Researcher: The target is a BON domain-containing protein from Thioclava, possibly just one domain of it, and the binder is a 67-residue minibinder.

The target sequence is MTENGDEKDVRVVRSDLAEPSRPEGYHGVEQPIMPEPPEQPDRVMRDEELSPAVKGALESDGRIDMSHVLIVVDEGVVTLKGTIGLEFQRTLADALAQEVRGVLLVQNQIEVIPA

The starting binder is SAAAALREYERRYSRFQIRRYWRLYKRLMRKYKAAGGRDPQLLRLAKQAKARARRLQRLHRARFGNQ

The predicted pose of the binder on its target:
Amino acid sequence: MTENGDEKDVRVVRSDLAEPSRPEGYHGVEQPIMPEPPEQPDRVMRDEELSPAVKGALESDGRIDMSHVLIVVDEGVVTLKGTIGLEFQRTLADALAQEVRGVLLVQNQIEVIPA
Amino acid sequence: SAAAALREYERRYSRFQIRRYWRLYKRLMRKYKAAGGRDPQLLRLAKQAKARARRLQRLHRARFGNQ
Repeated sequence: MTENGDEKDVRVVRSDLAEPSRPEGYHGVEQPIMPEPPEQPDRVMRDEELSPAVKGALESDGRIDMSHVLIVVDEGVVTLKGTIGLEFQRTLADALAQEVRGVLLVQNQIEVIPA
Repeated sequence: SAAAALREYERRYSRFQIRRYWRLYKRLMRKYKAAGGRDPQLLRLAKQAKARARRLQRLHRARFGNQ
């Protein structure tokens, strides 16, 4: 029962939200951290903001060599171009980009060129 | 209540996402036709946007009915 990506870090980095850290399982009635207006999460992200968010998501995973990958964004459509060494990395890049908030579609044009 | 407010937020977000995908579909089809109807990449993206919109509509109905 081993997962390479998820099991190693069960709680620790949800703090990438920079919240006050009280992740005790009990929400308690302390300060809810929830932002309120849906405009912020639902606003259309501009391409200039979305491109680095996608790049960051792919790089922070650690399993994908981004040296030969190009990310192009057009109105929520992300195109992944370039080359990568392994098929699972190509598939993983697609899945990770899909999870970035604001991404509508991912067009995966990465070629797999085994080293 | 907080639970009811969260559910209403999620319902509105779901409808908003459905609209975003239909608008994307229309825009991609417009680009496809402007390119002479010969760009298979644009057609593929348009079909994906449509499929996503339809899937989200089914999920919305399952979670919120016709609301």

Where is the site?

Modeller: It spans the target's strand residues D74, V77, L105 and Q107, neighbouring loop residues E75 and L104, and an acidic, proline-rich loop around P38 to D42. Two binder helices cover it. All structures and binding effects here are computational predictions, with no experimental measurements behind them.

Researcher: Each trial alters the parent sequence, the best binder so far. Does L to Q at position 45 make a better or a worse binder?

Modeller: Neither; it is predicted to stay comparable, so the parent stands. On the binder's second helix, L45 rests against target V77, L105 and Q107. In a shifted pose, glutamine gives up V77, keeps L105 and hydrogen-bonds to Q107, plausibly an even trade.

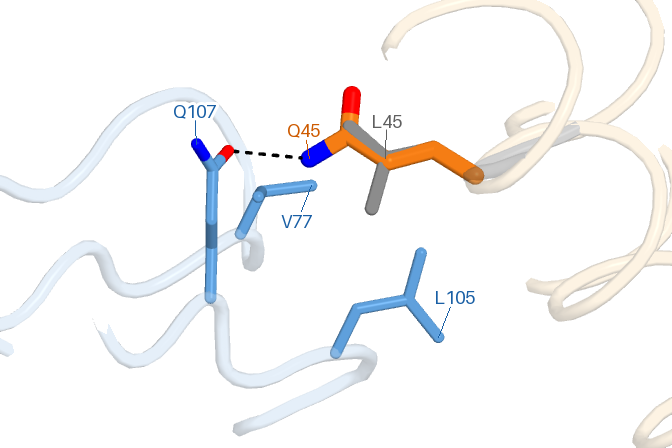
L to Q at position 45 near V77, L105 and Q107, with the old side chain gray, the new one orange and target residues blue. Throughout, dashed lines are the polar contacts of just the one model drawn; only those that persist from model to model count as bonds in the text.

Researcher: Should E to Q at position 10 go into affinity maturation?

Modeller: Yes; it is predicted to boost binding and enters the parent sequence. Neither side chain, on the first helix, touches the target consistently. The pose moves, however: binder F16 reaches target V44, and binder R27 forms a salt bridge with target D74. Removing a negative charge may suit this acidic target, but direct contacts don't explain the gain.

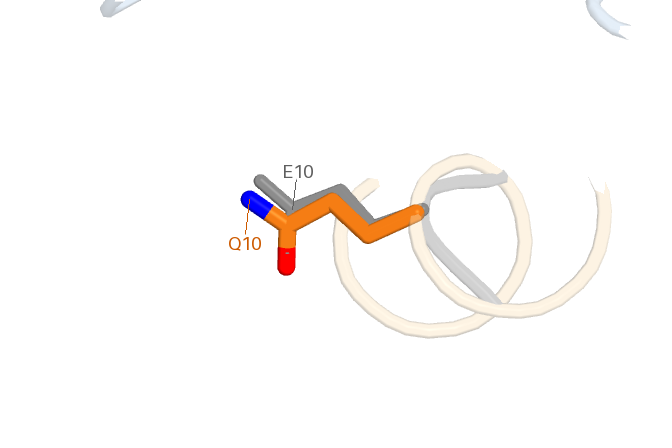
E to Q at position 10, with no target residue close enough to draw.

Researcher: Weaker or stronger with F to Y at position 16?

Modeller: Weaker, by prediction, so phenylalanine stays. From the first helix, F16 lies along target D42, R43 and V44. Tyrosine meets only P41, and binder Y9 loses that proline as the pose changes. The added hydroxyl may be hard to accommodate against this loop.

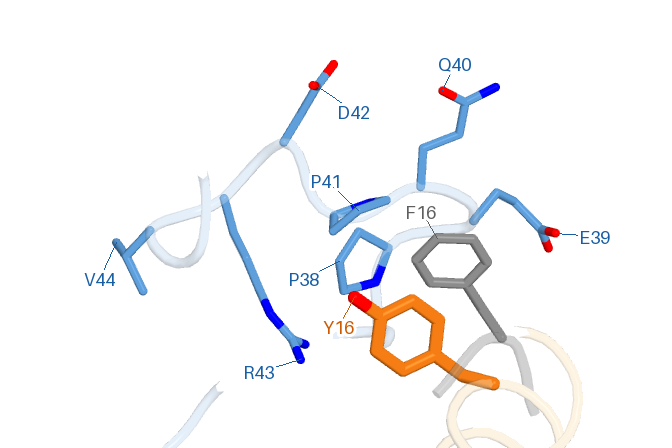
F to Y at position 16, beside target residues P38 through V44.

Researcher: Does L to I at position 24 leave affinity intact?

Modeller: No, predicted affinity drops sharply, and the parent is kept. L24, on the first helix, nestles among target V77, L104 and L105. Isoleucine misses L105, the binder shifts, and its Y9 leaves target P41. Isoleucine is just as hydrophobic but branches nearer the backbone, so shape probably matters here.

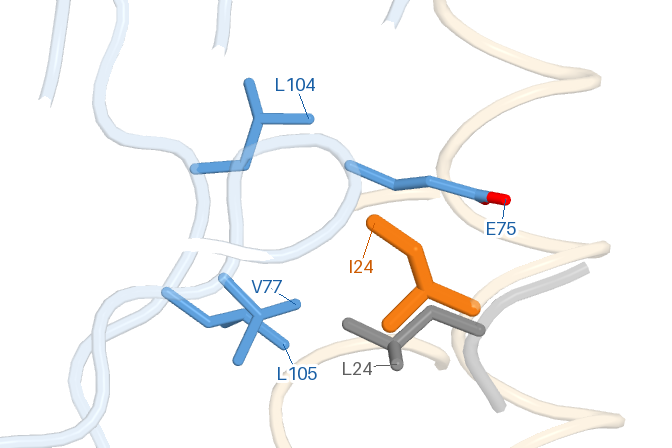
L to I at position 24, with target E75, V77, L104 and L105.

Researcher: Is the binder better or worse with L to F at position 24?

Modeller: Far worse in the prediction, so leucine remains. Phenylalanine touches the same V77, L104 and L105 on the target, but the pose moves. Binder R27 loses its salt bridge to target D74 and its hydrogen bond to the E75 backbone, while binder Y9 loses target P41. The ring may be too bulky to let its neighbours settle.

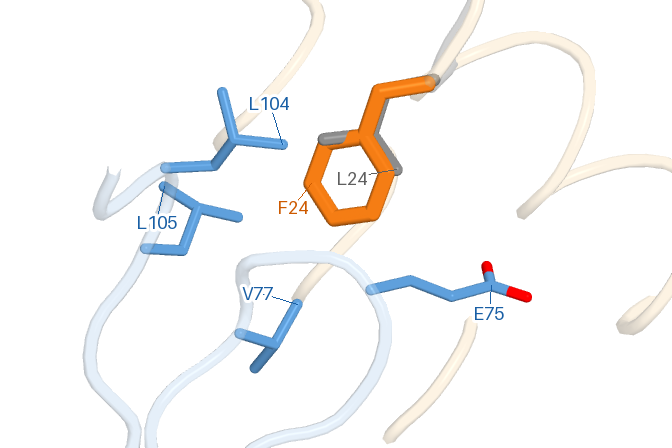
L to F at position 24, with target E75, V77, L104 and L105.

Researcher: Should R to E at position 52 be taken forward?

Modeller: No; it is expected to undermine binding. From the second helix, R52 hydrogen-bonds to the backbone of target L104 and leans on L105. Glutamate makes no lasting contact, and binder L45 also slips off L105 as the pose shifts. A carboxylate cannot donate a hydrogen bond to a backbone carbonyl, which likely contributes.

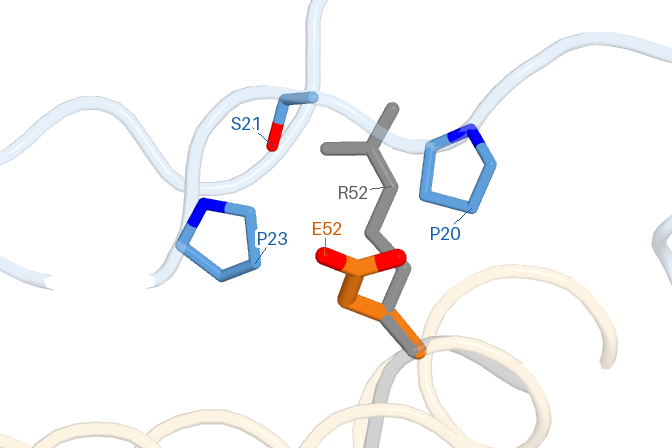
R to E at position 52, with target P20, S21 and P23.

Researcher: Weaker or stronger with Y to W at position 21?

Modeller: Predicted to be much weaker, so the parent stands. Y21, on the first helix, both touches target L104 and hydrogen-bonds to its backbone. With tryptophan, the binder cannot be placed reliably, so its new contacts are unknown. The larger ring system presumably cannot reproduce tyrosine's fit and hydroxyl position.

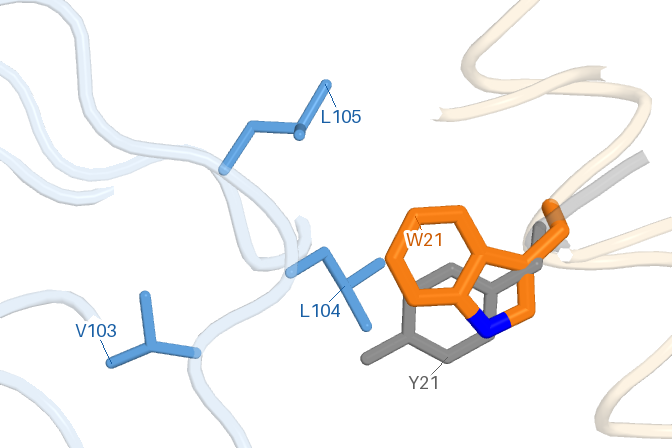
Y to W at position 21, with target V103, L104 and L105.

Researcher: Does affinity survive Y to K at position 21?

Modeller: No, computed affinity falls steeply, and tyrosine stays. Again no trustworthy binding arrangement emerges. Lysine can donate hydrogen bonds but is flexible and has no ring to lay against target L104. Together, these trials suggest the spot needs both a ring and a well-placed donor.

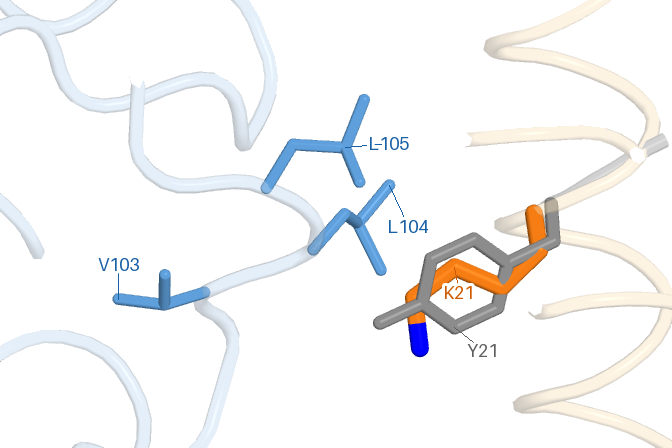
Y to K at position 21, laid onto the parent's pose near target V103, L104 and L105.

Researcher: Does R to K at position 20 give a better or a worse binder?

Modeller: A worse one, as modelled, so it is left out. R20, on the first helix, touches target L104 and hydrogen-bonds to the G102 backbone. Lysine keeps only L104. In the altered pose, binder L56 gains target L17, but binder Y9 and F16 lose target P41 and V44, respectively. That rearrangement may be the cost; keeping the charge does not prevent it.

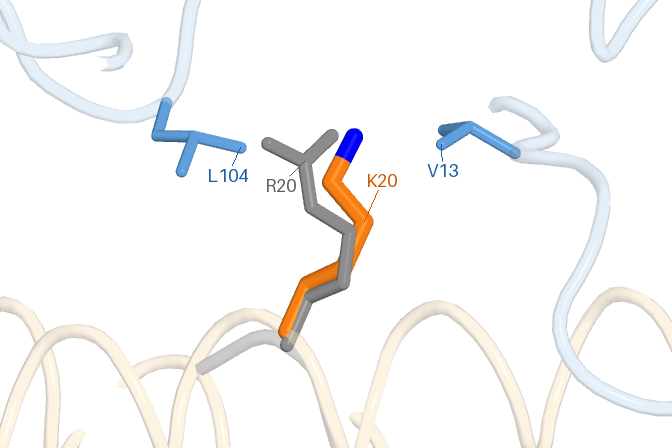
R to K at position 20, with target V13 and L104.

Researcher: Does Y to R at position 9 belong in affinity maturation?

Modeller: Yes; it should strengthen binding, by prediction, and joins Q10 in the parent sequence. Early in the first helix, Y9 sits against target P38 and P41. Arginine instead forms a salt bridge with E36 and lies along P37. The pose adjusts, bringing binder L6 and Q10 to target P37, and binder Y13 to target P38. A charged tip on a long stem seems well suited to a loop of acids and prolines.

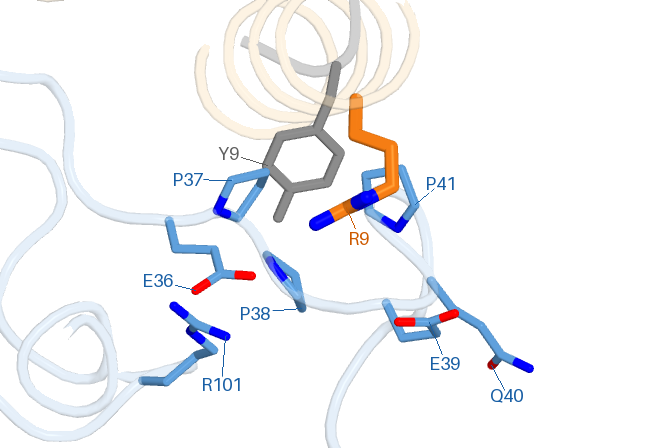
Y to R at position 9, with target E36 through P41 and R101.

Researcher: On this parent, weaker or stronger with L to Q at position 45?

Modeller: Neither; predicted binding is about the same, and leucine stays. Its contacts with target L105 and Q107 give way to a glutamine hydrogen bond with Q107. As before, a polar interaction appears to compensate for lost packing.

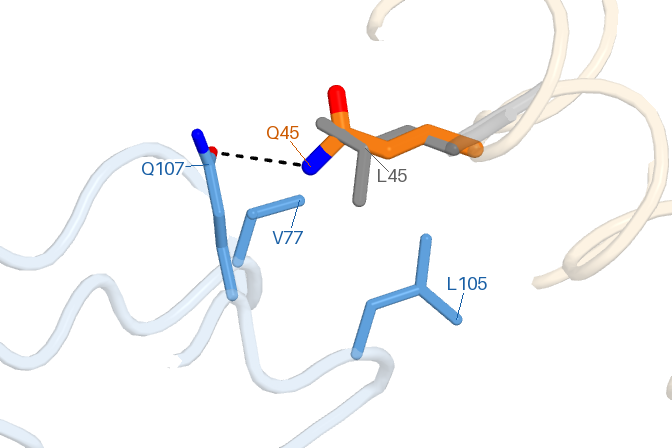
L to Q at position 45, with target V77, L105 and Q107.

Researcher: With R9 present, does L to F at position 24 leave affinity intact?

Modeller: No, modelled affinity drops greatly, so the parent is unchanged. The ring again retains target V77, L104 and L105. Yet binder R27 loses its salt bridge to target D74, and binder R52 its hydrogen bond to the target's L104 backbone. Extra bulk here seems to cost the surrounding polar interactions.

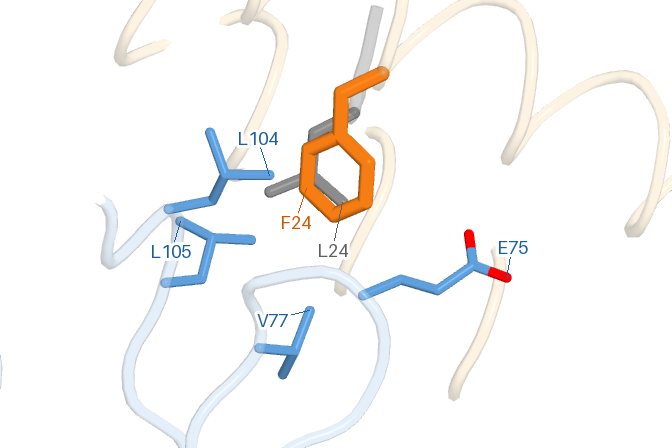
L to F at position 24 in the R9 parent, with target E75, V77, L104 and L105.

Researcher: Better or worse with R to Q at position 20?

Modeller: Better, the prediction says, and Q20 enters the parent sequence. Like lysine, glutamine keeps target L104 and loses the hydrogen bond to G102, so that bond looks dispensable. This time binder R9 gains a hydrogen bond to the target's P38 backbone. A shorter, neutral side chain may sit more comfortably, although lysine's trial uses a different parent and the local contacts don't distinguish them.

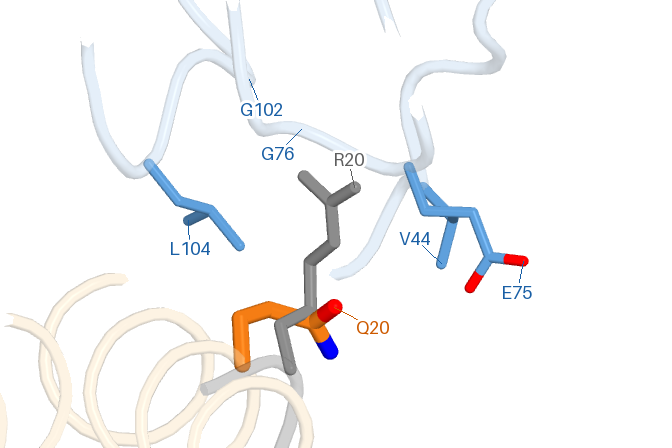
R to Q at position 20, with target V44, E75, G76, G102 and L104.

Researcher: Should F to V at position 16 go forward?

Modeller: It is optional; predicted binding is essentially unaffected, and the parent keeps phenylalanine. F16 now spans target P41 through V44, whereas valine reaches only D42. That broad contact appears unnecessary in this parent, so lost packing alone is a doubtful explanation for tyrosine's earlier result.

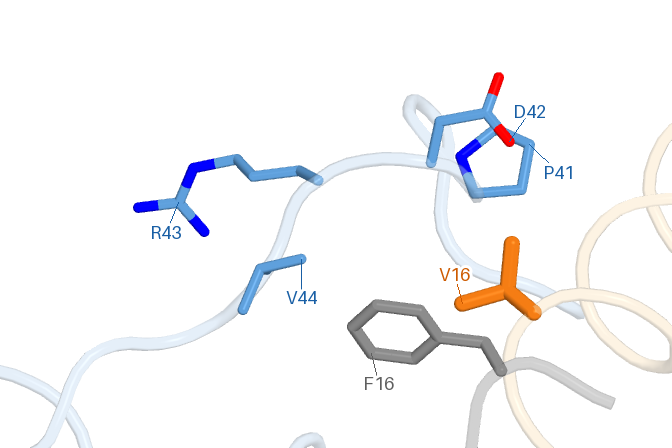
F to V at position 16, with target P41, D42, R43 and V44.

Researcher: Weaker or stronger with Q to E at position 48?

Modeller: Neither, as computed, so glutamine stays. Both side chains reach target L105 from the second helix, despite a change in pose. Their similar shapes may matter more here than their charge.

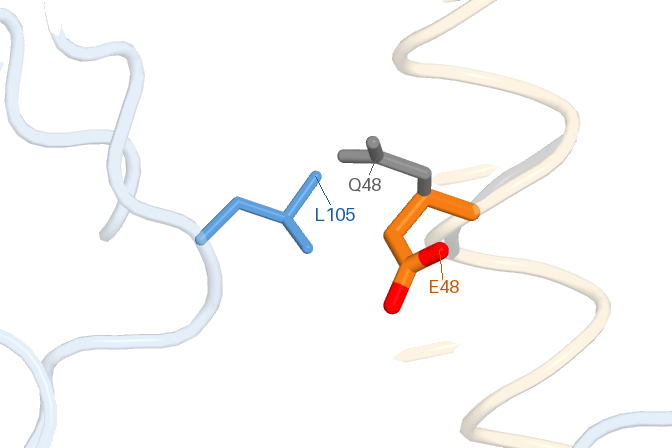
Q to E at position 48, beside target L105.

Researcher: Does R to Y at position 55 leave affinity intact?

Modeller: Yes, predicted affinity holds about level, and the parent is retained. R55, on the second helix, only grazes target D16. Tyrosine rests against target R22 in a shifted pose. The position seems peripheral, with the new contact bringing no clear benefit.

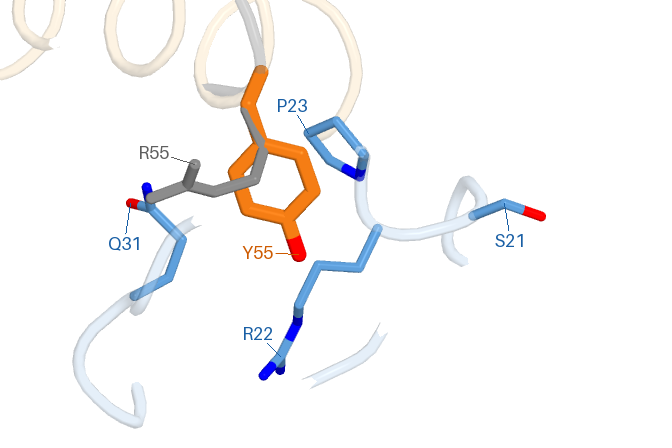
R to Y at position 55, with target S21, R22, P23 and Q31.

Researcher: Which design is best overall?

Modeller: The one combining Y to R at position 9, E to Q at position 10 and R to Q at position 20. It is predicted to bind far better than the start, with a confidently modelled interface.

Its sequence is SAAAALRERQRRYSRFQIRQYWRLYKRLMRKYKAAGGRDPQLLRLAKQAKARARRLQRLHRARFGNQ

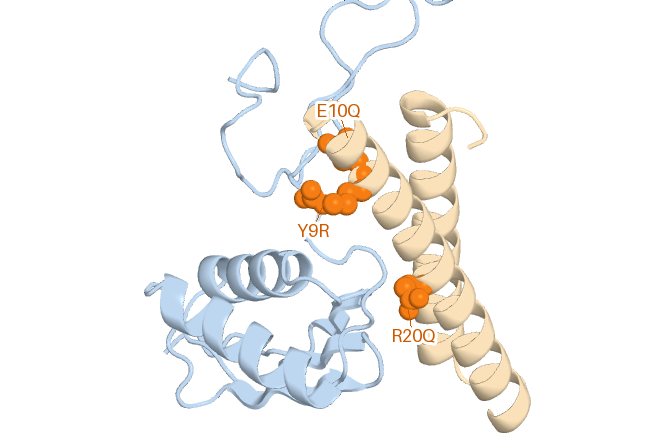
The final complex, with the target pale blue, the binder pale orange and the side chains that differ from the start as orange spheres.

Researcher: What does this target want from a binder?

Modeller: The predictions favor a close fit around target V77, L104 and L105. That means leucine at binder position 24, tyrosine at 21 and arginine at 52, the latter two hydrogen-bonding to the target's L104 backbone. Binder R27 and K31 pair with the acidic patch at target D74 and E75, though neither is tested by replacement.

Along the target's proline-rich loop, the predictions favor arginine at binder position 9, reaching target E36, and neutral glutamine at 10. Glutamine is also preferred at 20, beside target L104. There is more freedom elsewhere in the binder: valine at 16, glutamine at 45, glutamate at 48 and tyrosine at 55 are each tolerated. The replacements to avoid, on these predictions, are isoleucine or phenylalanine at 24 and tryptophan or lysine at 21 above all, followed by glutamate at 52, lysine at 20 and tyrosine at 16.